# Designing a minibinder for a Bacillota recombinase

The target is a recombinase from Bacillota, possibly a single domain of it.

Target sequence: MPLSHILIACECQTPHVTEEEVKAAFVSAYNKLVIEKKEIIANAELIRRTLCDTTSLQEEKRRLESEMAVLVDMVQGCIAENARIAQDQAEYQKRYDGLVAKYDAAKDKYDETVAVISAKEAQSARLTAFTKALRERDGIIEDFDESLWGCMVEHITVGRNKEMTVTFQDGTEIQA

Starting binder: DDDDDDQAAQDEEDLMAFMKRLSDDFLSGRLRRARRRGDDGDDDVDALLNELIRLFRRIVRDFRRRRRR

A model of the two together, with the target as the first chain:
């Protein structure tokens, strides 16, 4: 069980929780979660369809790819014209710098768009695994299941007096 | 019955459109501010998405529970 999923809520304390206490907290929180299973699945699916939909971002990515390709052609043409035709070098430099600036701005936006797509796709996969794991089980669990933990838990917060709150992949927070 | 179902479907679509617009505005604003302060990578986007998930969970839960009452 990875310790990276455990967050300490109080910086003035060093709470000592055992692996067995964390496992028990998960079993307890999961069994509370499953009482509202249908609502939680329906809500998580709605969240995934809205937050993780990348349709518009994929269109913007394609538009930026086209824009960058056009700008590369324009820069190349600008350089070739300057090499072939005598012209005002201050005006040439302005035009060249303007085109390069437009390319750089498009590239920055493209890189941002790709990063958001990647993050949304990863989140979509986590929510899909969460709802699938929840849908495929009936009722409560009696024992810790590491595979279920891996699909369900985003992190656990440990507070004062070893109070543990489990945050599930859909954002649900349950105090164990 | 059919009219009630159509209204519920329209209300859900309206909620989804609002949530999409909210997420776009939230992400755009936060990413613009992060770029101006410095270079943050994919970890910033993941953190923002987790904040949005918790927000969206509250919004959807409240929306659906009001309809049950």
């Amino acid at each position: 069980m990875p310790l990276s999923h455990i967050l300490i809520a109080c910086e003035c304390q060093t709470p000592h929780v055992t692996e067995e206490e964390v496992k028990a907290a998960f079993v307890s929180a999961y069994n509370k979660l499953v009482i509202e299973k249908k609502e939680i699945i329906a809500n998580a699916e709605l969240i995934r369809r809205t937050l993780c939909d990348t349709t518009s971002l994929q269109e913007e990515k394609r538009r930026l790819e086209s824009e960058m390709a056009v700008l590369v052609d324009m820069v190349q043409g600008c350089i070739a014209e300057n090499a072939r035709i005598a012209q005002d070098q201050a005006e040439y430099q302005k035009r060249y710098d303007g085109l390069v600036a437009k390319y750089d701005a498009a590239k920055d936006k493209y890189d941002e768009t790709v990063a958001v797509i990647s993050a949304k796709e990863a989140q979509s996969a986590r929510l899909t695994a969460f709802t699938k794991a929840l849908r495929e089980r009936d009722g409560i669990i009696e024992d810790f299941d590491e595979s279920l933990w891996g699909c369900m838990v985003e992190h656990i917060t440990v507070g004062r007096n070893k109070e543990m709150t489990v945050t599930f992949q859909d954002g649900t927070e349950i105090q164990a | 019955d059919d009219d009630d179902d159509d209204q519920a479907a329209q209300d859900e679509e309206d909620l989804m459109a609002f949530m999409k617009r909210l997420s776009d505005d939230f992400l755009s604003g936060r990413l613009r501010r992060a770029r101006r302060r410095g270079d943050d990578g994919d970890d910033d986007v993941d953190a923002l998405l987790n904040e949005l998930i918790r927000l969206f969970r509250r919004i959807v839960r409240d929306f659906r529970r009001r309809r049950r009452r």

Every structure and outcome here is a prediction, and none rests on a binding measurement.

## Side chains along both binder helices

Q: Binder Leu27, in helix 1, grazes target Lys120, while Arg64, in helix 2, hydrogen-bonds to target Asn43 and the backbone of Ala42. What do L27R and R64M do?

A: They are predicted to destabilize the complex severely, and no reliable binding mode emerges. Methionine cannot replace arginine's hydrogen bonds, and Arg27 might repel Lys120, but either mutation could be responsible. The starting design remains the parent sequence.

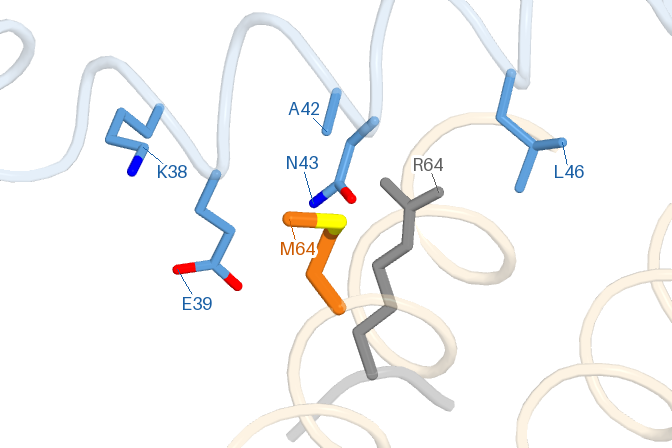
R64M, laid onto the earlier design's pose near target Glu39, Ala42 and Asn43, with the old side chain gray, the new one orange and target residues blue. The close-ups each come from a single predicted structure, whose polar contacts are dashed; some don't hold up in repeat predictions, and the text doesn't count them.

Q: Binder Leu31 rests against target Glu112, and Val45 against Val116 and Ala119. How does a candidate with L31N and V45A fare?

A: It scores far below the parent sequence and is dropped. Its placement on the target is too uncertain to read contacts from. Both mutations remove nonpolar surface, which may loosen the hold on this target helix.

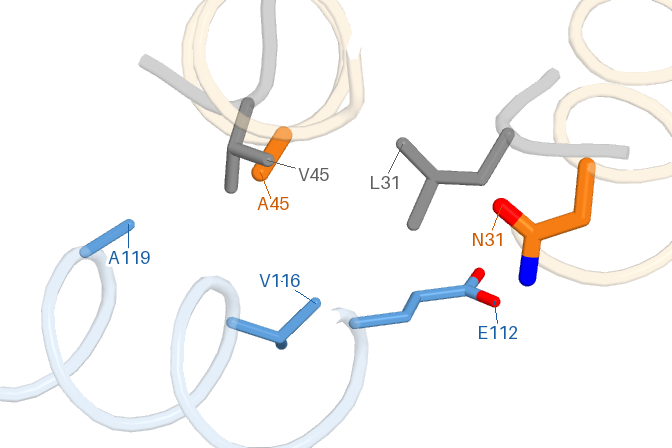
V45A and L31N with target Glu112, Val116 and Ala119.

## Helix 2 and the surface around target Ile47 and Asp170

Q: What happens with L15I and R57L, given that binder Leu15 brushes target Leu46 and Arg57 hydrogen-bonds to Thr172?

A: The candidate scores about level with the parent sequence, which stays. Ile15 has no lasting contact, while Leu57 lies against target Ile47, Gly171 and Thr172. Nonpolar packing may make up for the lost hydrogen bond.

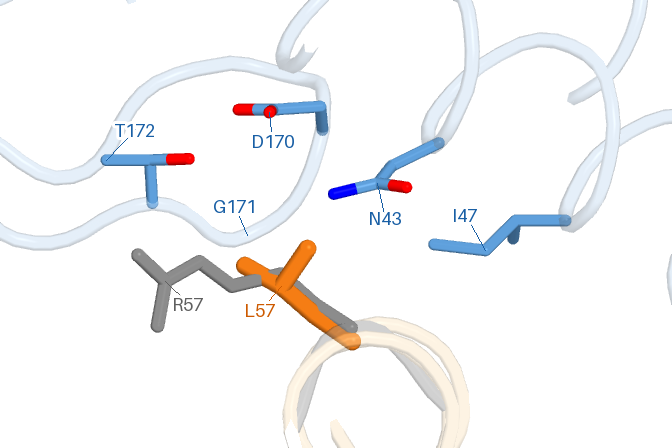
R57L with target Ile47, Gly171 and Thr172.

Q: Binder Asp42 just reaches target Ala115, and Val60 sits on Asn43 and Leu46. What comes of D42A and V60L?

A: Predicted stability hardly moves, so neither is kept. Ala42 makes no steady contact, and the longer Leu60 also reaches target Ile47. That gain may be offset, since binder Arg64 leaves target Ala42 and Arg65 loses its salt bridge to Glu36.

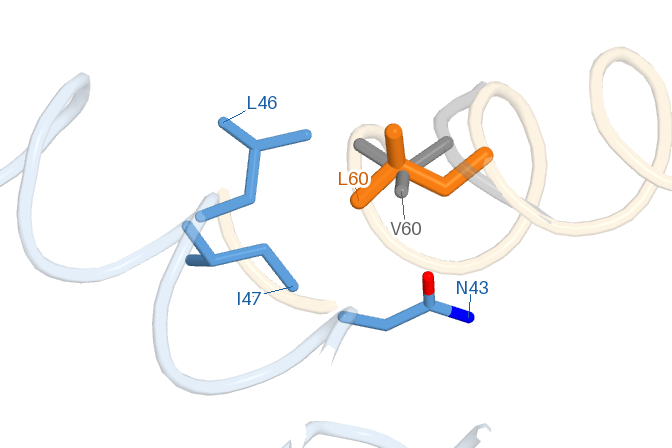
V60L with target Asn43, Leu46 and Ile47.

Q: The next candidate carries R57N, replacing the binder arginine bonded to target Thr172, and I59K, at a position with no regular target contact. How does it compare?

A: It roughly ties with the parent sequence and is set aside. Asn57 hydrogen-bonds to target Asp170, backbone included, and to Thr172, while Lys59 stays clear. The amide seems to suit this loop, though binder Val45, Arg64 and Arg65 give up contacts elsewhere.

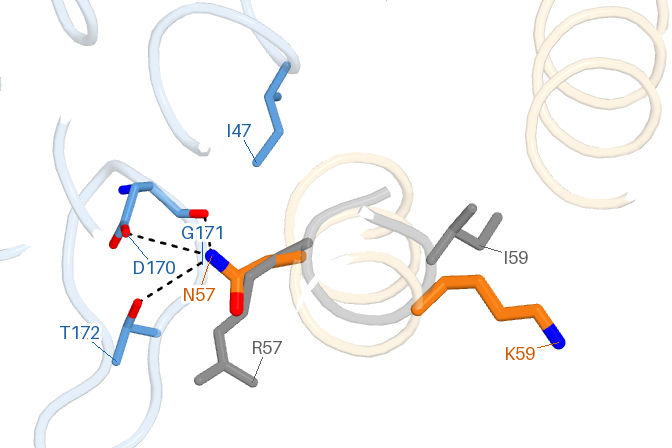
R57N and I59K with target Ile47, Asp170, Gly171 and Thr172.

Q: Binder Ile53 nestles against target Leu51, Gln123 and Asp170, and Arg64 bonds to Ala42 and Asn43. What is the effect of I53F with R64Q?

A: The pair is predicted to destabilize the complex and is discarded. Phe53 adds target Ile47, Leu127 and Gly171 but loses Gln123. Gln64 holds only Asn43, and binder Arg65 loses its salt bridges to Glu36 and Glu39. The ring may be too bulky and shift the helix, although R64Q could also account for the decline.

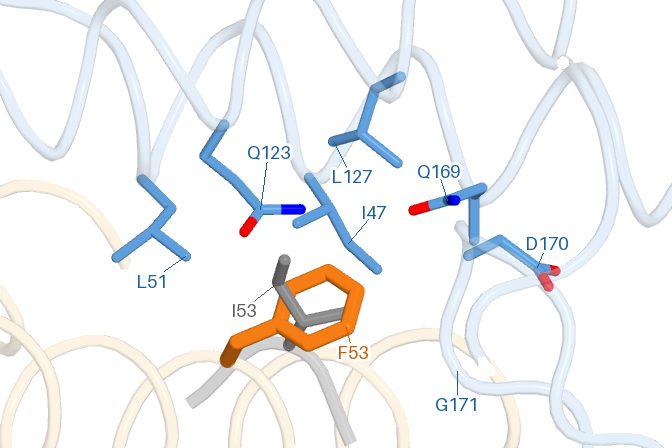
I53F with target Ile47, Leu51, Gln123, Leu127 and Asp170.

Q: What about I53V with R57N, again changing the binder isoleucine against target Leu51, Gln123 and Asp170 and the arginine bonded to Thr172?

A: This candidate scores above the parent sequence and takes its place. Val53 keeps Gln123 and Asp170 but releases Leu51, and Asn57 hydrogen-bonds to Asp170 and Thr172. Since R57N brought no gain alongside I59K, valine may matter here, perhaps by letting the asparagine settle against the loop. I53V is never tested alone.

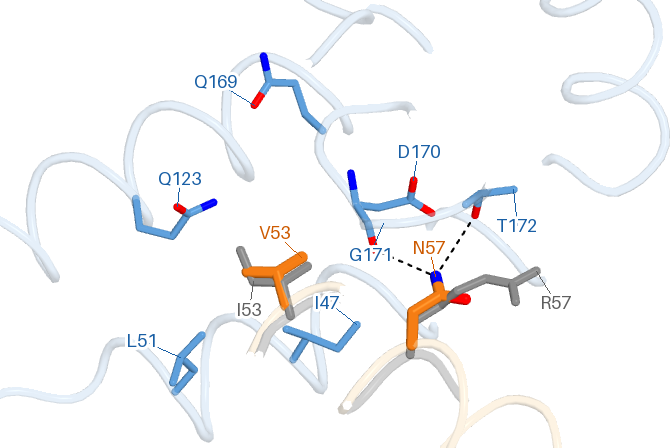
I53V and R57N with target Gln123, Asp170, Gly171 and Thr172.

Q: Binder Val53 now touches target Gln123 and Asp170, and Phe56 covers Ile47, Thr50 and Leu51. Where do V53K and F56T lead?

A: To a candidate that scores below the parent sequence and goes no further. Lys53 forms a salt bridge with target Glu154 and hydrogen bonds with Gln123 and the Gln169 backbone. However, Thr56 retains only Ile47, and binder Asn57 loses its bond to Thr172. The new polar contacts probably cannot repay the loss of aromatic cover on a hydrophobic patch.

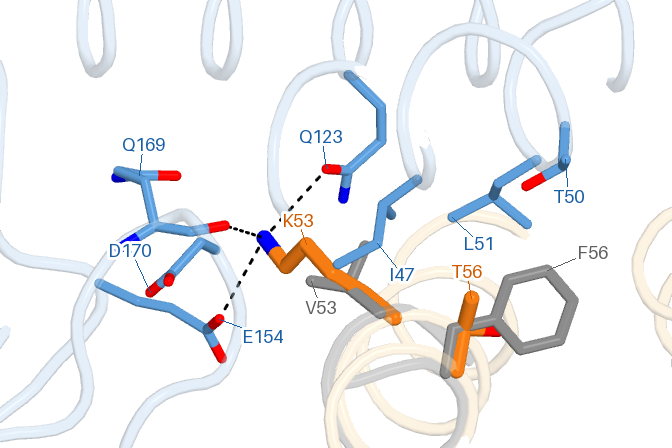
V53K and F56T with target Ile47, Thr50, Leu51, Gln123 and Glu154.

Q: Binder Arg54 skims target Glu154, Gly171, Glu173 and their neighbors, while Asn57 bonds to Asp170 and Thr172. How do R54Q and N57E perform?

A: Together they are predicted to destabilize the complex, so the parent sequence stands. Gln54 leans on Gly171, and Glu57 touches the loop without hydrogen-bonding to it. Removing a positive charge and adding a negative one likely suits this acidic surface poorly.

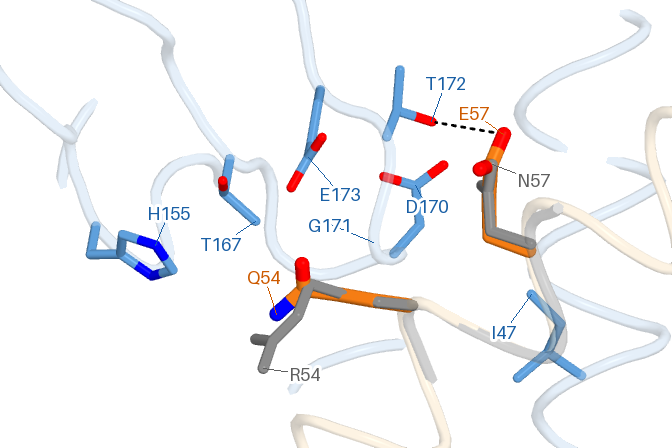
N57E and R54Q with target Asp170, Gly171, Thr172 and Glu173.

## Helix 1 and the rim of the interface

Q: Binder Ser23 lightly touches target Leu51 and Lys120, and Leu48, in helix 2, has no stable target contact. What follows from S23A and L48A?

A: The complex is predicted to be stabilized, and both mutations enter the parent sequence. Ala23 only grazes Leu51 and Ala48 stays off the target, so contacts do not explain the gain. Alanine's strong preference for helices might help at position 23.

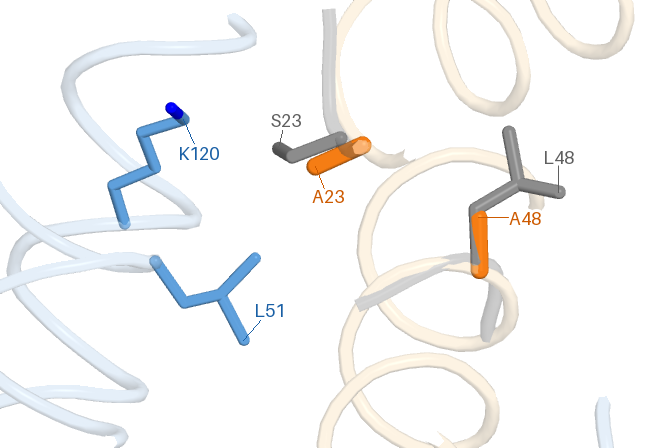
S23A and L48A with target Leu51 and Lys120.

Q: How does the binder respond to K20A and R61K, where its Lys20 lies on target Thr50 and its Arg61 just reaches Thr172?

A: Predicted stability is essentially unchanged, and the mutations are left behind. Ala20 nearly loses Thr50, while Lys61 gains a hydrogen bond to Thr172. The changes may cancel, or both may be minor.

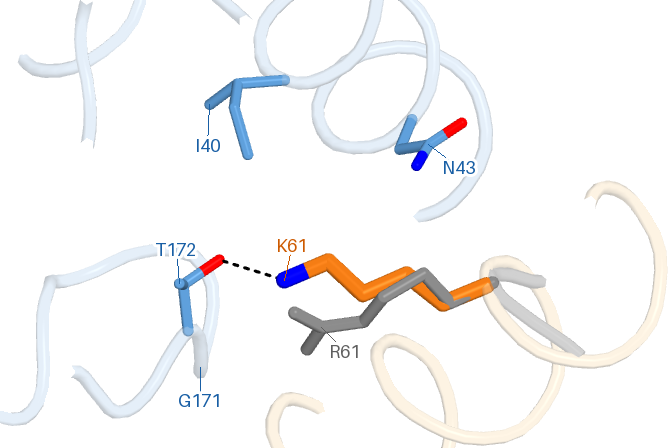
R61K with target Asn43, Gly171 and Thr172.

Q: Binder Asp1 is in a loop with no steady target contact, while Glu12 touches target Leu46 and forms a salt bridge with Arg49. What do D1G and E12L bring?

A: They are predicted to stabilize the complex and are carried forward. Gly1 remains free, and Leu12 packs against Leu46 without the salt bridge. Binder Met16 gains target Thr50, though Met19, Arg35 and Val45 shed contacts. Leucine plausibly suits this nonpolar spot better than glutamate, but both mutations also remove negative charge, so the credit is uncertain.

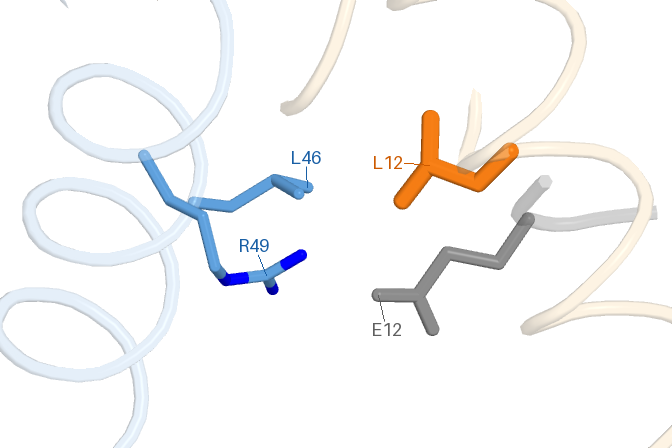
E12L with target Leu46 and Arg49.

Q: Binder Arg35 rests on target Asp111, and Asp42 brushes Ala115. What is the result of R35K with D42S?

A: The candidate scores about the same as the parent sequence and is not adopted. Lys35 hovers near target Asp108, Asp111 and Glu112, and Ser42 has no persistent contact. Keeping a positive charge near this acidic patch may be enough.

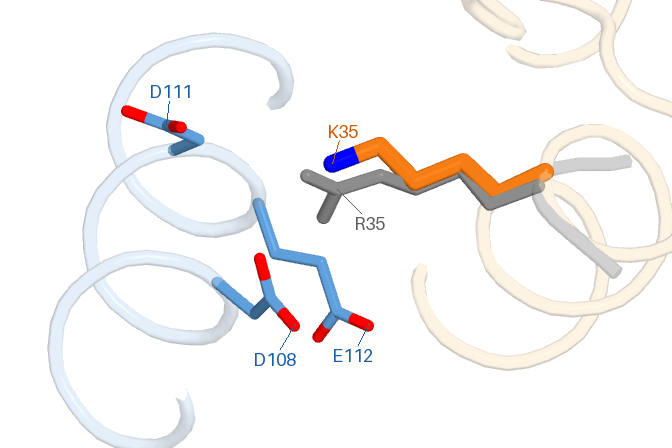
R35K with target Asp108, Asp111 and Glu112.

Q: Neither binder Asp6 nor Met19 consistently touches the target in the current parent sequence. How do D6A and M19L turn out?

A: They leave predicted stability about where it was, and neither is retained. Ala6 and Leu19 also lack steady target contacts, which probably explains the indifference.

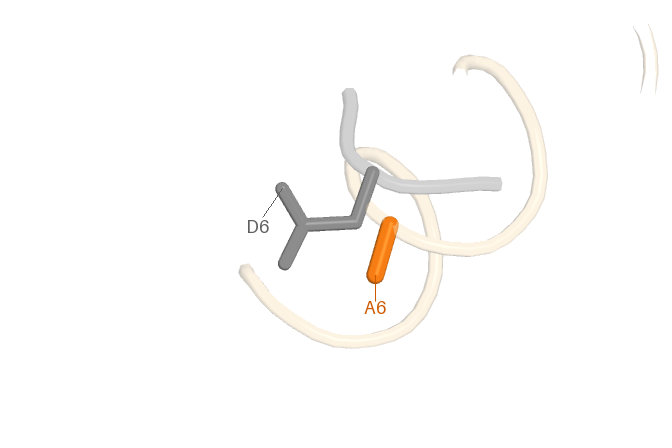
A close-up of D6A, with no target residue near enough to draw.

Q: In helix 2, binder Asp46 grazes target Ala119, and Asn50 lies loosely by Gln123, Arg126 and Glu154. What happens with D46T and N50S?

A: The candidate scores on a par with the parent sequence, which is kept. Thr46 brushes Arg126, and Ser50 hydrogen-bonds to Glu154. A bond at the rim may add little because water competes for both partners.

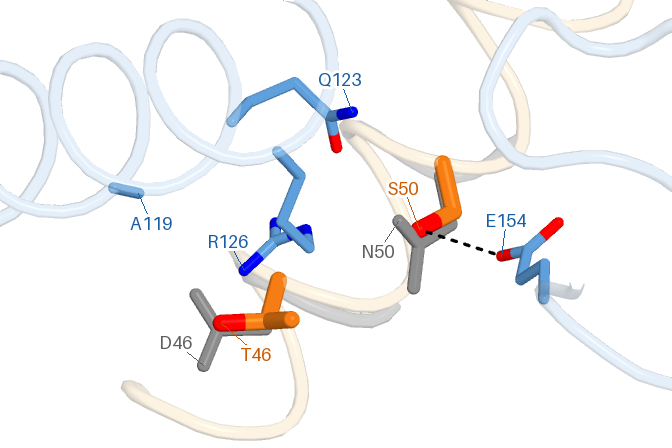
N50S and D46T with target Ala119, Gln123, Arg126 and Glu154.

## The whole interface

The best design carries D1G, E12L, S23A, L48A, I53V and R57N. It scores far above the starting binder, with a confidently predicted interface.

Final binder: GDDDDDQAAQDLEDLMAFMKRLADDFLSGRLRRARRRGDDGDDDVDAALNELVRLFNRIVRDFRRRRRR

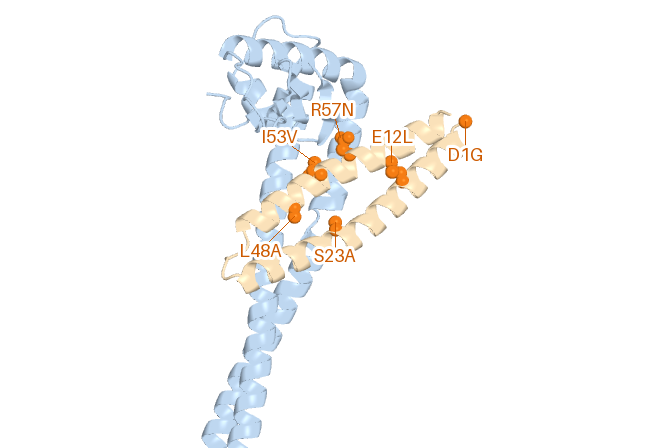
The final complex, with the target pale blue, the binder pale orange and side chains that differ from the start as orange spheres.

The predictions favor nonpolar cover over target Leu46, Ile47, Thr50 and Leu51, supplied by binder Leu12, Met16, Leu49, Leu52, Phe56 and Val60. Leu49 also reaches target Ala119, Lys120 and Gln123. At target Asp170 to Thr172, the preferred combination is a compact valine at binder position 53 and a neutral, hydrogen-bonding asparagine at 57.

Polar contacts ring this core in the final model. Binder Glu13 pairs with target Arg49, Asp24 with Lys120, Arg32 with Glu112, Arg54 with Glu154 and Arg68 with Glu39, while Arg64 hydrogen-bonds to Asn43. Alanines at binder positions 23 and 48 are favored together, for unclear reasons.

Because mutations come in pairs, the warnings are tentative. The predictions argue against long or bulky residues at binder position 53, shrinking Phe56, and making positions 54 and 57 more negative. They also favor keeping Leu27, Leu31, Val45 and Arg64, since the pairs that replace them all lower predicted stability.